Substitutions in a nanobody against a response regulatory domain-containing protein

The target is a response regulatory domain-containing protein: MNVLIVDDSKLARMALVKILAKNYPTWVRKEAGNADEALQLASEFAADIVLMDYNMPGRDGLALAADFRAQDPSMRLALISANQQHEIVEGAKALGASFLTKPVNCPDLVAFLGKPDTPIGQDDQ

The starting nanobody, numbered sequentially along its chain: QVQLQESGGGLVQPGGSLRLSCAASGTTISDNVMGWYRQAPGKERELVASIWEEDRTGYAESVEGRFTISRDNVKNTLYLQMNSLKPEDTAMYYCRDFTEDSWGQGTQVTVSS

Computed backbone of the complex, before any changes:
Amino acid sequence: MNVLIVDDSKLARMALVKILAKNYPTWVRKEAGNADEALQLASEFAADIVLMDYNMPGRDGLALAADFRAQDPSMRLALISANQQHEIVEGAKALGASFLTKPVNCPDLVAFLGKPDTPIGQDDQ
Amino acid sequence: QVQLQESGGGLVQPGGSLRLSCAASGTTISDNVMGWYRQAPGKERELVASIWEEDRTGYAESVEGRFTISRDNVKNTLYLQMNSLKPEDTAMYYCRDFTEDSWGQGTQVTVSS
């Protein structure tokens, strides 16, 4: 799985990277700090999954999600925000995206991503 | 210049149906990400349905199973079929072309007993 993490906050991206590295060690991940970088990387990387901050500077969060839909109609999207207003949560679903509340906890992220990887050489029988 | 023109709004009883239309010009909507928003008085505008490539669709939980988004690529027109209408569906409904970042003028839907 190819996962793209989109957030202008380096600290927020590091938190997601930590969860992904621990629970999905065979998945490939890239990070973007702005919308233009994110759209370019999503295409070049052939991202399967995008985890994106809803409140990207200079962009409507649903408009950015729609740009990802235009690149790959089957892409899995999660919009991440501290703001749980009805319109934001419902709008994410209306664009076929999941909504995750900040701070993102591991159970909610795993529920979105699916079953964790079994790390190579681990004793997980 | 991209123009979107909604029609089909009106007054309807609870449980009734309406079909909204959004005629597009200045763009071909078949490849675009399109959506329907609504805004009730005193509320924030909300996306309720969208359609994108291969006619894949998404719906807000509040309308899923009752509303159907579709498009006719020959007529270059987006539709919203609204069934089992409820008073809380009362709002101004707007067509949006996300790809062109364009909005229609809106059409009023009123659901009242």

Every structure and binding outcome here comes from prediction, and none has been measured.

The first trial, G to I at position 58 in the binder's CDR2, seems to hurt predicted binding badly. G58 only grazes the target's K93, A94 and G96, and with isoleucine there the model cannot place the binder reliably. Glycine probably lets the two surfaces approach more closely than a branched side chain allows. The starting design remains the incumbent.

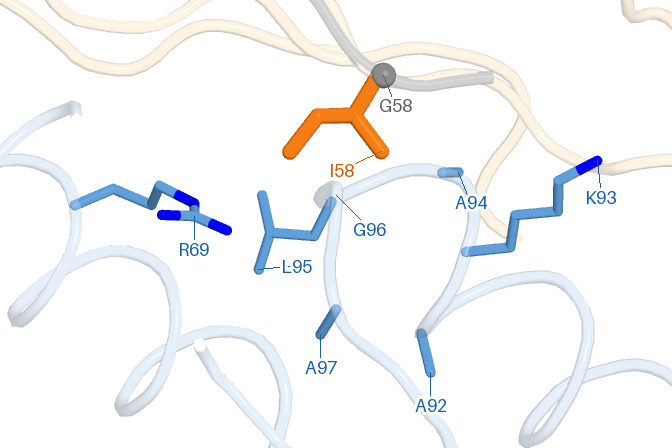
G to I at position 58, overlaid on the earlier pose near K93, A94 and G96, with the old side chain gray, the new one orange and target residues blue. Only one of the repeated predictions is pictured each time, with dashes for its possible hydrogen bonds; only those that persist from model to model count as bonds in the text.

In the presence of T to A at position 57, also in CDR2, predicted binding appears unaffected. Neither residue makes a lasting target contact, so the threonine hydroxyl looks dispensable. The substitution is not kept.

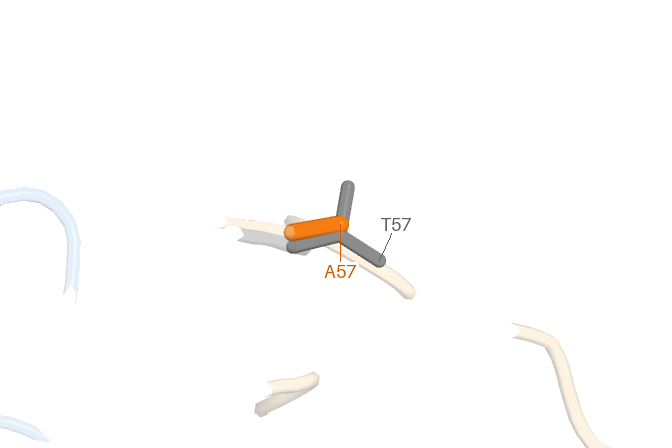
T to A at position 57, with no target residue near enough to draw.

Trial 3 combines S to W at position 50, R to Y at 56, Y to V at 59 and F to V at 98. In silico, affinity falls far below the incumbent's. In the incumbent, S50 hydrogen bonds to the backbone of target A94, R56 rests on target P73 and S74, and Y59 brushes target K93 and A94. F98, in CDR3, covers the target's L62, A63 and A66. The variant has no dependable pose. Tryptophan cannot copy serine's compact hydrogen bond, but any of the four could be responsible.

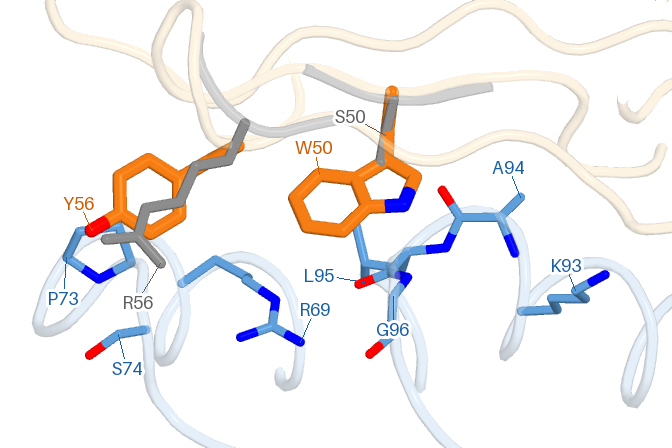
R to Y at position 56 and S to W at 50, overlaid on the earlier pose near target P73, S74 and A94.

According to the structural model, combining S to G at position 50, R to L at 56, G to L at 58 and F to M at 98 sharply decreases binding. No convincing complex forms. The set removes the hydroxyl that bonds to target A94, trades an aromatic ring for a flexible chain and again adds bulk at 58, so the causes cannot be separated.

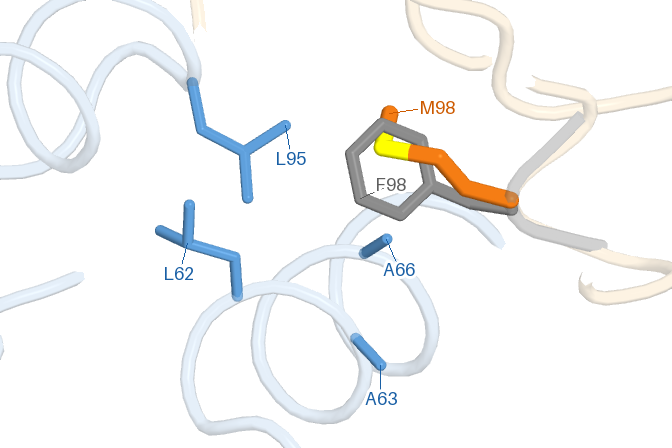
F to M at position 98, overlaid on the earlier pose near target L62, A63 and A66.

Within the binder, V to W at position 33, S to M at 50, W to V at 52 and G to Y at 58 together greatly decrease predicted affinity. V33, in CDR1, normally sits against the target's A66, R69 and A70. W52 lies across target R69, P73 and L95 and hydrogen bonds to the P73 backbone. Valine has neither that broad surface nor a side-chain donor, while the other three substitutions add bulk. The binder's placement becomes uncertain.

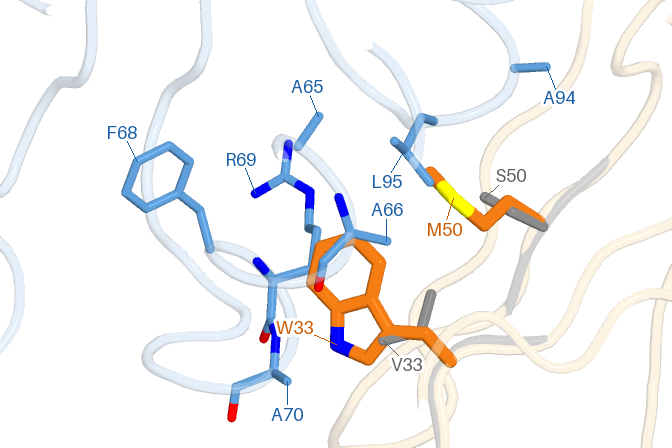
V to W at position 33 and S to M at 50, overlaid on the earlier pose near target A66, R69, A70 and A94.

Next come S to H at position 50, G to Q at 58, Y to E at 59 and F to L at 98, which jointly seem to hurt modelled binding severely. No reliable pose emerges. Polar side chains may crowd the approach to target A94 just as nonpolar ones would, and leucine offers target L62 and A66 less surface than phenylalanine does.

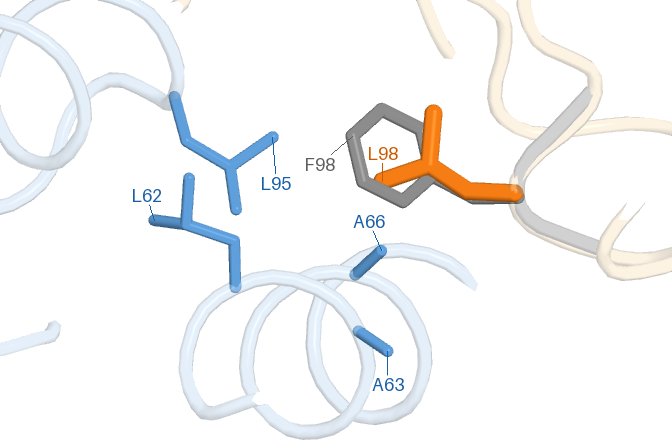
F to L at position 98, overlaid on the earlier pose near target L62, A63 and A66.

In the presence of R to F at position 56 alone, predicted binding appears greatly diminished. Arginine's contacts with target P73 and S74 give way to an unresolved pose. Aromatic rings often pack well on proline, so stickiness alone is a poor guide here. Losing a positive charge beside the binder's acidic E53, E54 and D55 may matter more.

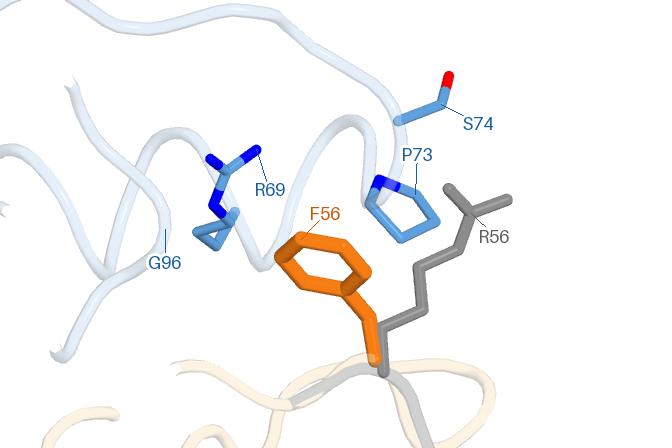
R to F at position 56, overlaid on the earlier pose near target P73 and S74.

Trial 8 brings S to Y at position 50, W to F at 52, Y to H at 59 and R to N at 96. In silico, affinity drops steeply against the incumbent, with no trustworthy pose. Phenylalanine lacks the indole NH that can bond to the backbone of target P73, and asparagine cannot replace the salt bridge from R96, in CDR3, to target D60. Both are plausible costs, though neither is isolated.

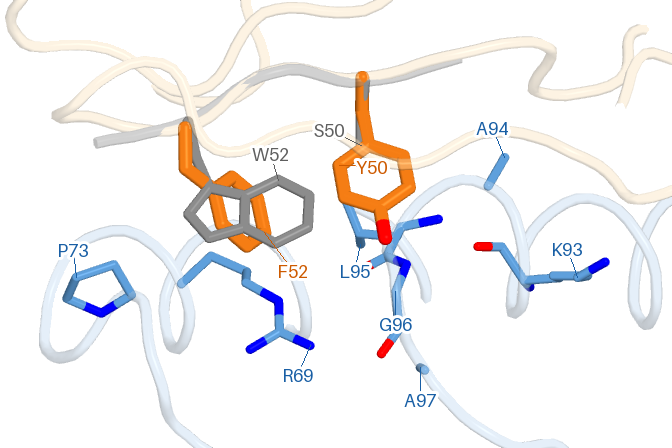
W to F at position 52 and S to Y at 50, overlaid on the earlier pose near target R69, P73, A94 and L95.

According to the structural model, M to I at position 34 increases binding. This CDR1 residue has no steady target contact before or after, so its contacts do not explain the gain. Position 34 usually points into a nanobody's core, where isoleucine might steady the loop carrying V33. This variant becomes the incumbent.

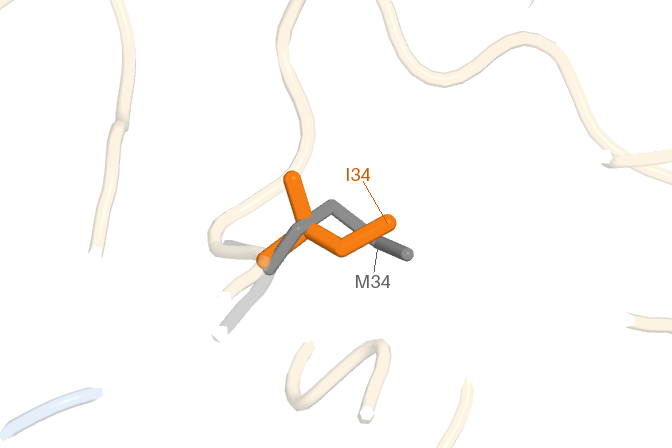
M to I at position 34, with no target residue near enough to draw.

Within the new incumbent, R to Q at position 56 greatly decreases predicted affinity. A pose survives, but where arginine packs against target P73 and S74, glutamine only skims them. Shorter reach, lost charge or both may be to blame in this version of the loop.

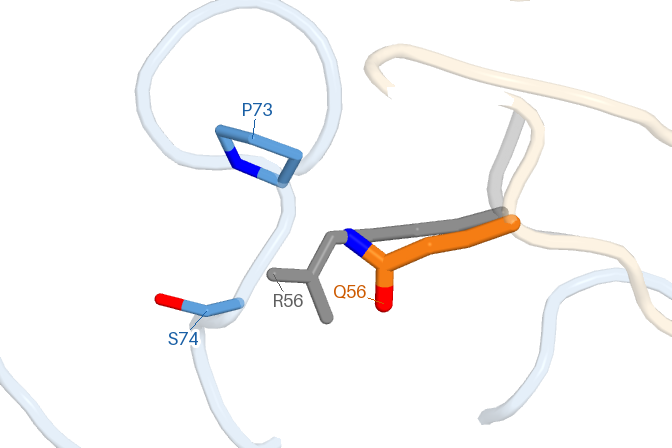
R to Q at position 56 beside target P73 and S74.

The combination of S to Q at position 50, E to Q at 53, G to M at 58 and R to P at 96 seems to hurt predicted binding heavily. In this incumbent, S50 holds target A94 through both its backbone and its side chain, E53 leans on target P73, and R96 just reaches target A63. The variant finds no settled pose. Crowding at 50 and 58 is one candidate, and proline's constraint on the CDR3 backbone is another.

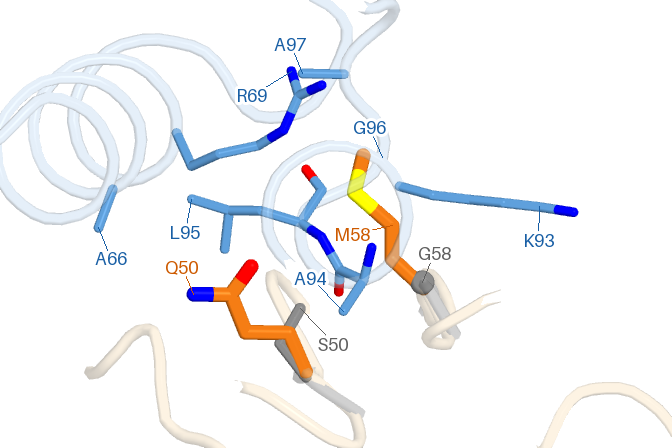
S to Q at position 50 and G to M at 58, overlaid on the earlier pose near target K93, A94 and G96.

In the presence of G to D at position 58, Y to F at 59, R to L at 96 and F to L at 98, modelled binding appears much diminished. The complex is again poorly defined. Aspartate would bring a charge close to the backbone around target A94, and leucine at 98 shrinks the cover over target L62 and A66. The individual costs are unknown.

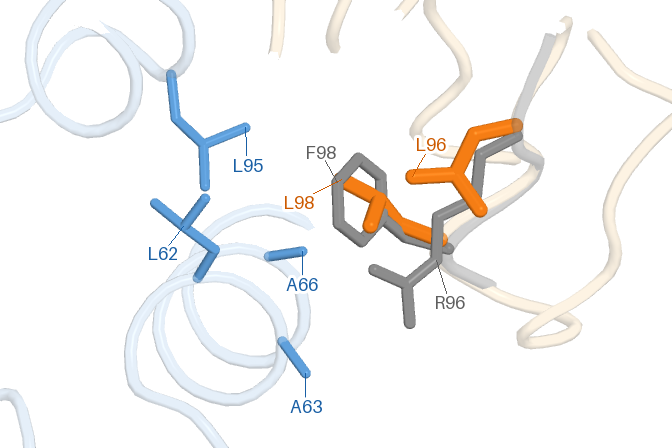
F to L at position 98 and R to L at 96, overlaid on the earlier pose near target L62, A63 and A66.

In silico, the variant with E to R at position 54 falls well short of the incumbent's affinity. E54 has no stable contact with the target, yet reversing its charge leaves no credible pose. The contacts offer no explanation, though CDR2 may be sensitive to its own charge balance.

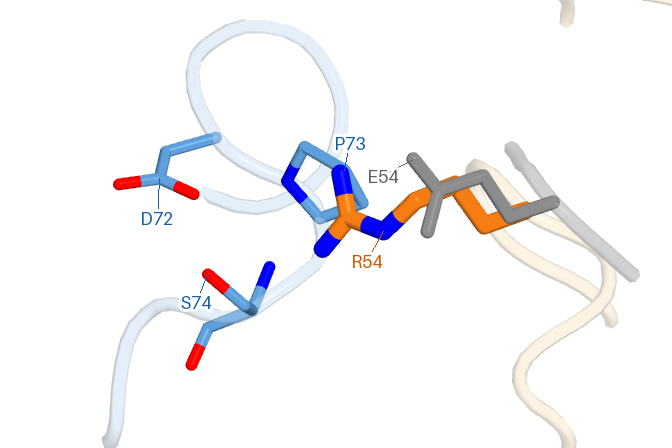
E to R at position 54, overlaid on the earlier pose near target D72, P73 and S74.

According to the structural model, V to L at position 33, S to D at 50, G to M at 58 and F to L at 98 together strongly decrease binding. The binder cannot be placed with any certainty. Leucine may be too long for the spot V33 fills against target A66 and A70, and aspartate cannot donate a side-chain hydrogen bond as serine does. The accompanying changes at 58 and 98 leave both ideas unproven.

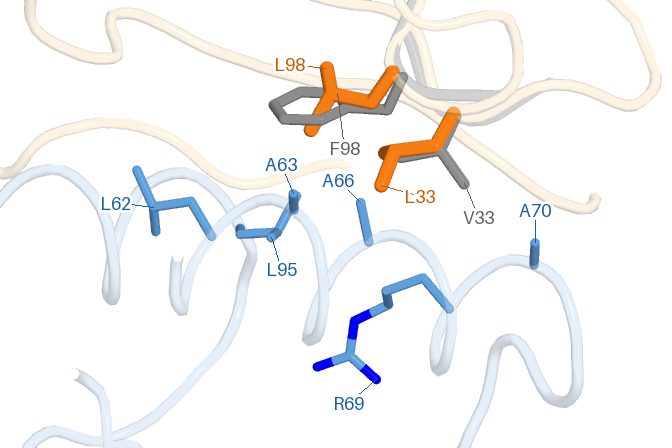
F to L at position 98 and V to L at 33, overlaid on the earlier pose near target L62, A66, R69 and A70.

Within the binder, E to G at position 53 alone markedly decreases predicted affinity. The side chain that rests on target P73 disappears, and so does any clear pose. The substitution also removes a negative charge while R56 stays, so the cause need not be the lost contact.

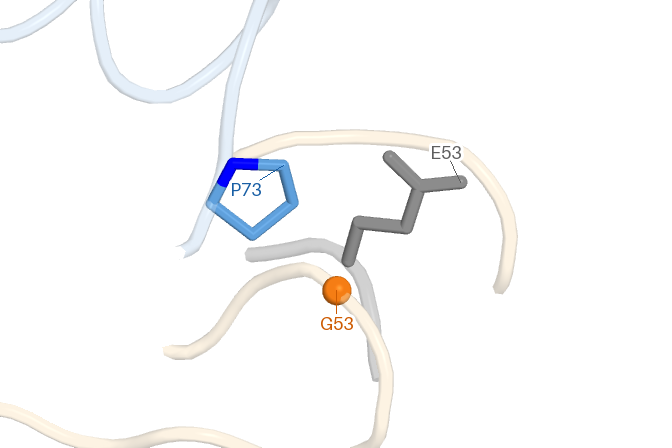
E to G at position 53 beside target P73.

Trial 16 combines D to N at position 31, I back to M at 34, E to G at 53 and R to I at 56, and seems to do little to predicted binding. Positions 31 and 34 stay off the interface. G53 hardly reaches target P73, while I56 packs on that proline without arginine's contact to target S74. Something here evidently offsets the cost of G53, possibly the removal of opposite charges at 53 and 56 together. The incumbent stays.

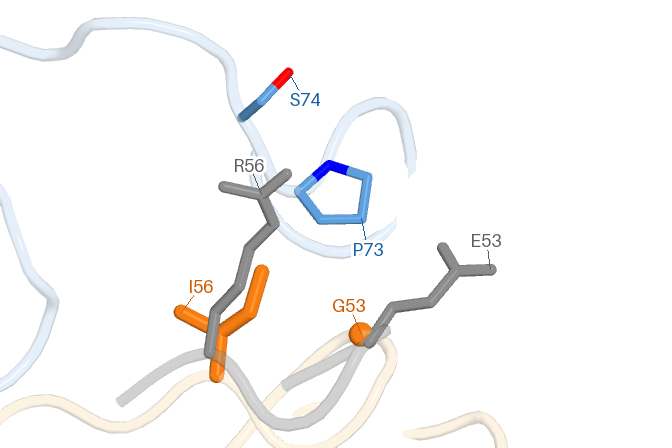
R to I at position 56 and E to G at 53 beside target P73 and S74.

In the presence of T to A at position 57, now tried alongside I34, predicted binding appears unchanged. Once more, neither side chain engages the target, and threonine is retained.

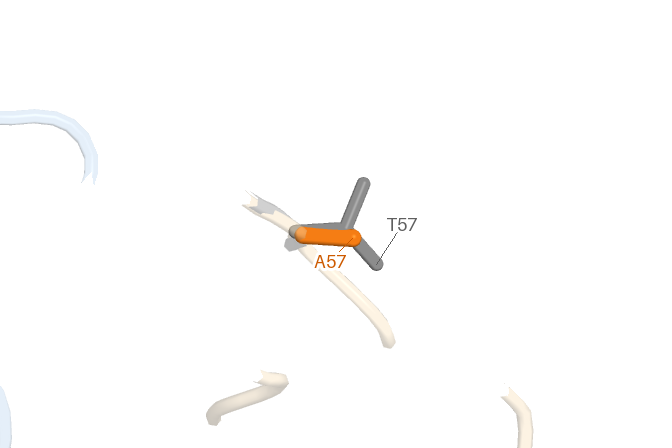
T to A at position 57, with no target residue within drawing range.

Trial 18 makes T to N at position 28, E to G at 53, R to Q at 56 and Y to T at 59. In silico, affinity improves over the incumbent, and all four are carried forward. N28, in CDR1, stays clear of the target, and T59 brushes target K93 and A94 as tyrosine does. G53 only grazes target P73, but Q56 now packs against it. G53 and Q56 are each very costly alone, so their success here fits the idea of paired charge removal. The contacts do not explain the net gain, however, and N28 or T59 may contribute.

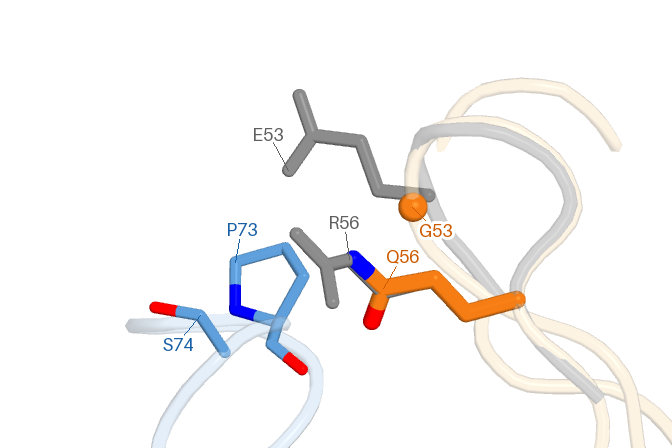
R to Q at position 56 and E to G at 53 beside target P73 and S74.

According to the structural model, F to Y at position 98 substantially decreases binding. Tyrosine keeps the contacts with target A63 and A66 but loses the one with target L62. The added hydroxyl probably suits this nonpolar patch poorly and shifts the ring. Phenylalanine stays.

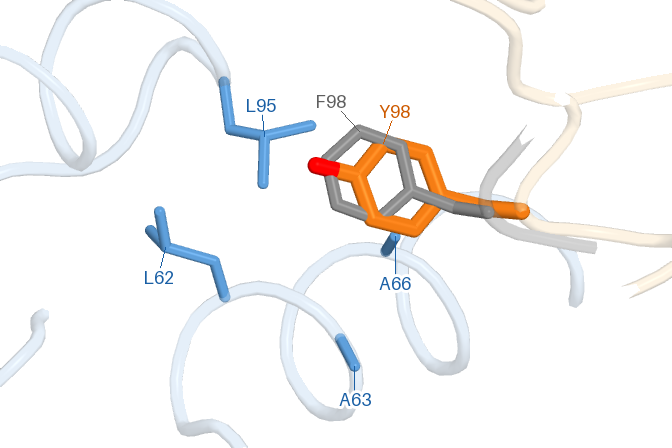
F to Y at position 98 beside target L62, A63, A66 and L95.

The best design overall is that of trial 18, carrying N28, I34, G53, Q56 and T59. It is predicted to bind far better than the start, with moderate confidence in its interface: QVQLQESGGGLVQPGGSLRLSCAASGTNISDNVIGWYRQAPGKERELVASIWGEDQTGTAESVEGRFTISRDNVKNTLYLQMNSLKPEDTAMYYCRDFTEDSWGQGTQVTVSS

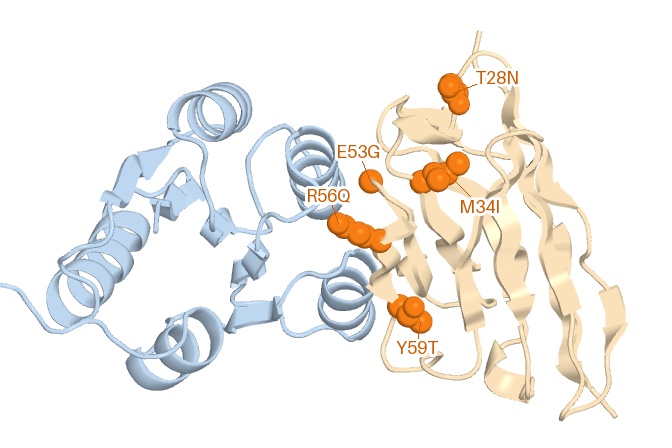
The final complex, with the target pale blue, the binder pale orange and side chains that differ from the start as orange spheres.

For this target, the predictions favor nonpolar cover over its helical face. Binder F98 lies on L62, A63 and A66, binder V33 on A66, R69 and A70, and the framework's L47 on L62, A94 and L95. Binder W52 spans target R69, P73 and L95 while bonding to the P73 backbone. Near target A94 they favor small residues, namely a hydrogen-bonding serine at 50 and glycine at 58. The evidence is most direct for F98 and G58, since V33, S50 and W52 are only ever changed in groups and L47 is never changed.

Polar contacts complete the modelled interface. Binder R96 pairs with target D60, and the untested framework residues E64, E46 and S62 engage target K93, H86 and E90, respectively. The predictions argue against bulk at binder position 58, a hydroxyl on the ring at 98, arginine at 54, and changing 53 or 56 alone. They favor isoleucine at 34, and glycine at 53 with glutamine at 56 against target P73, as tested together with N28 and T59.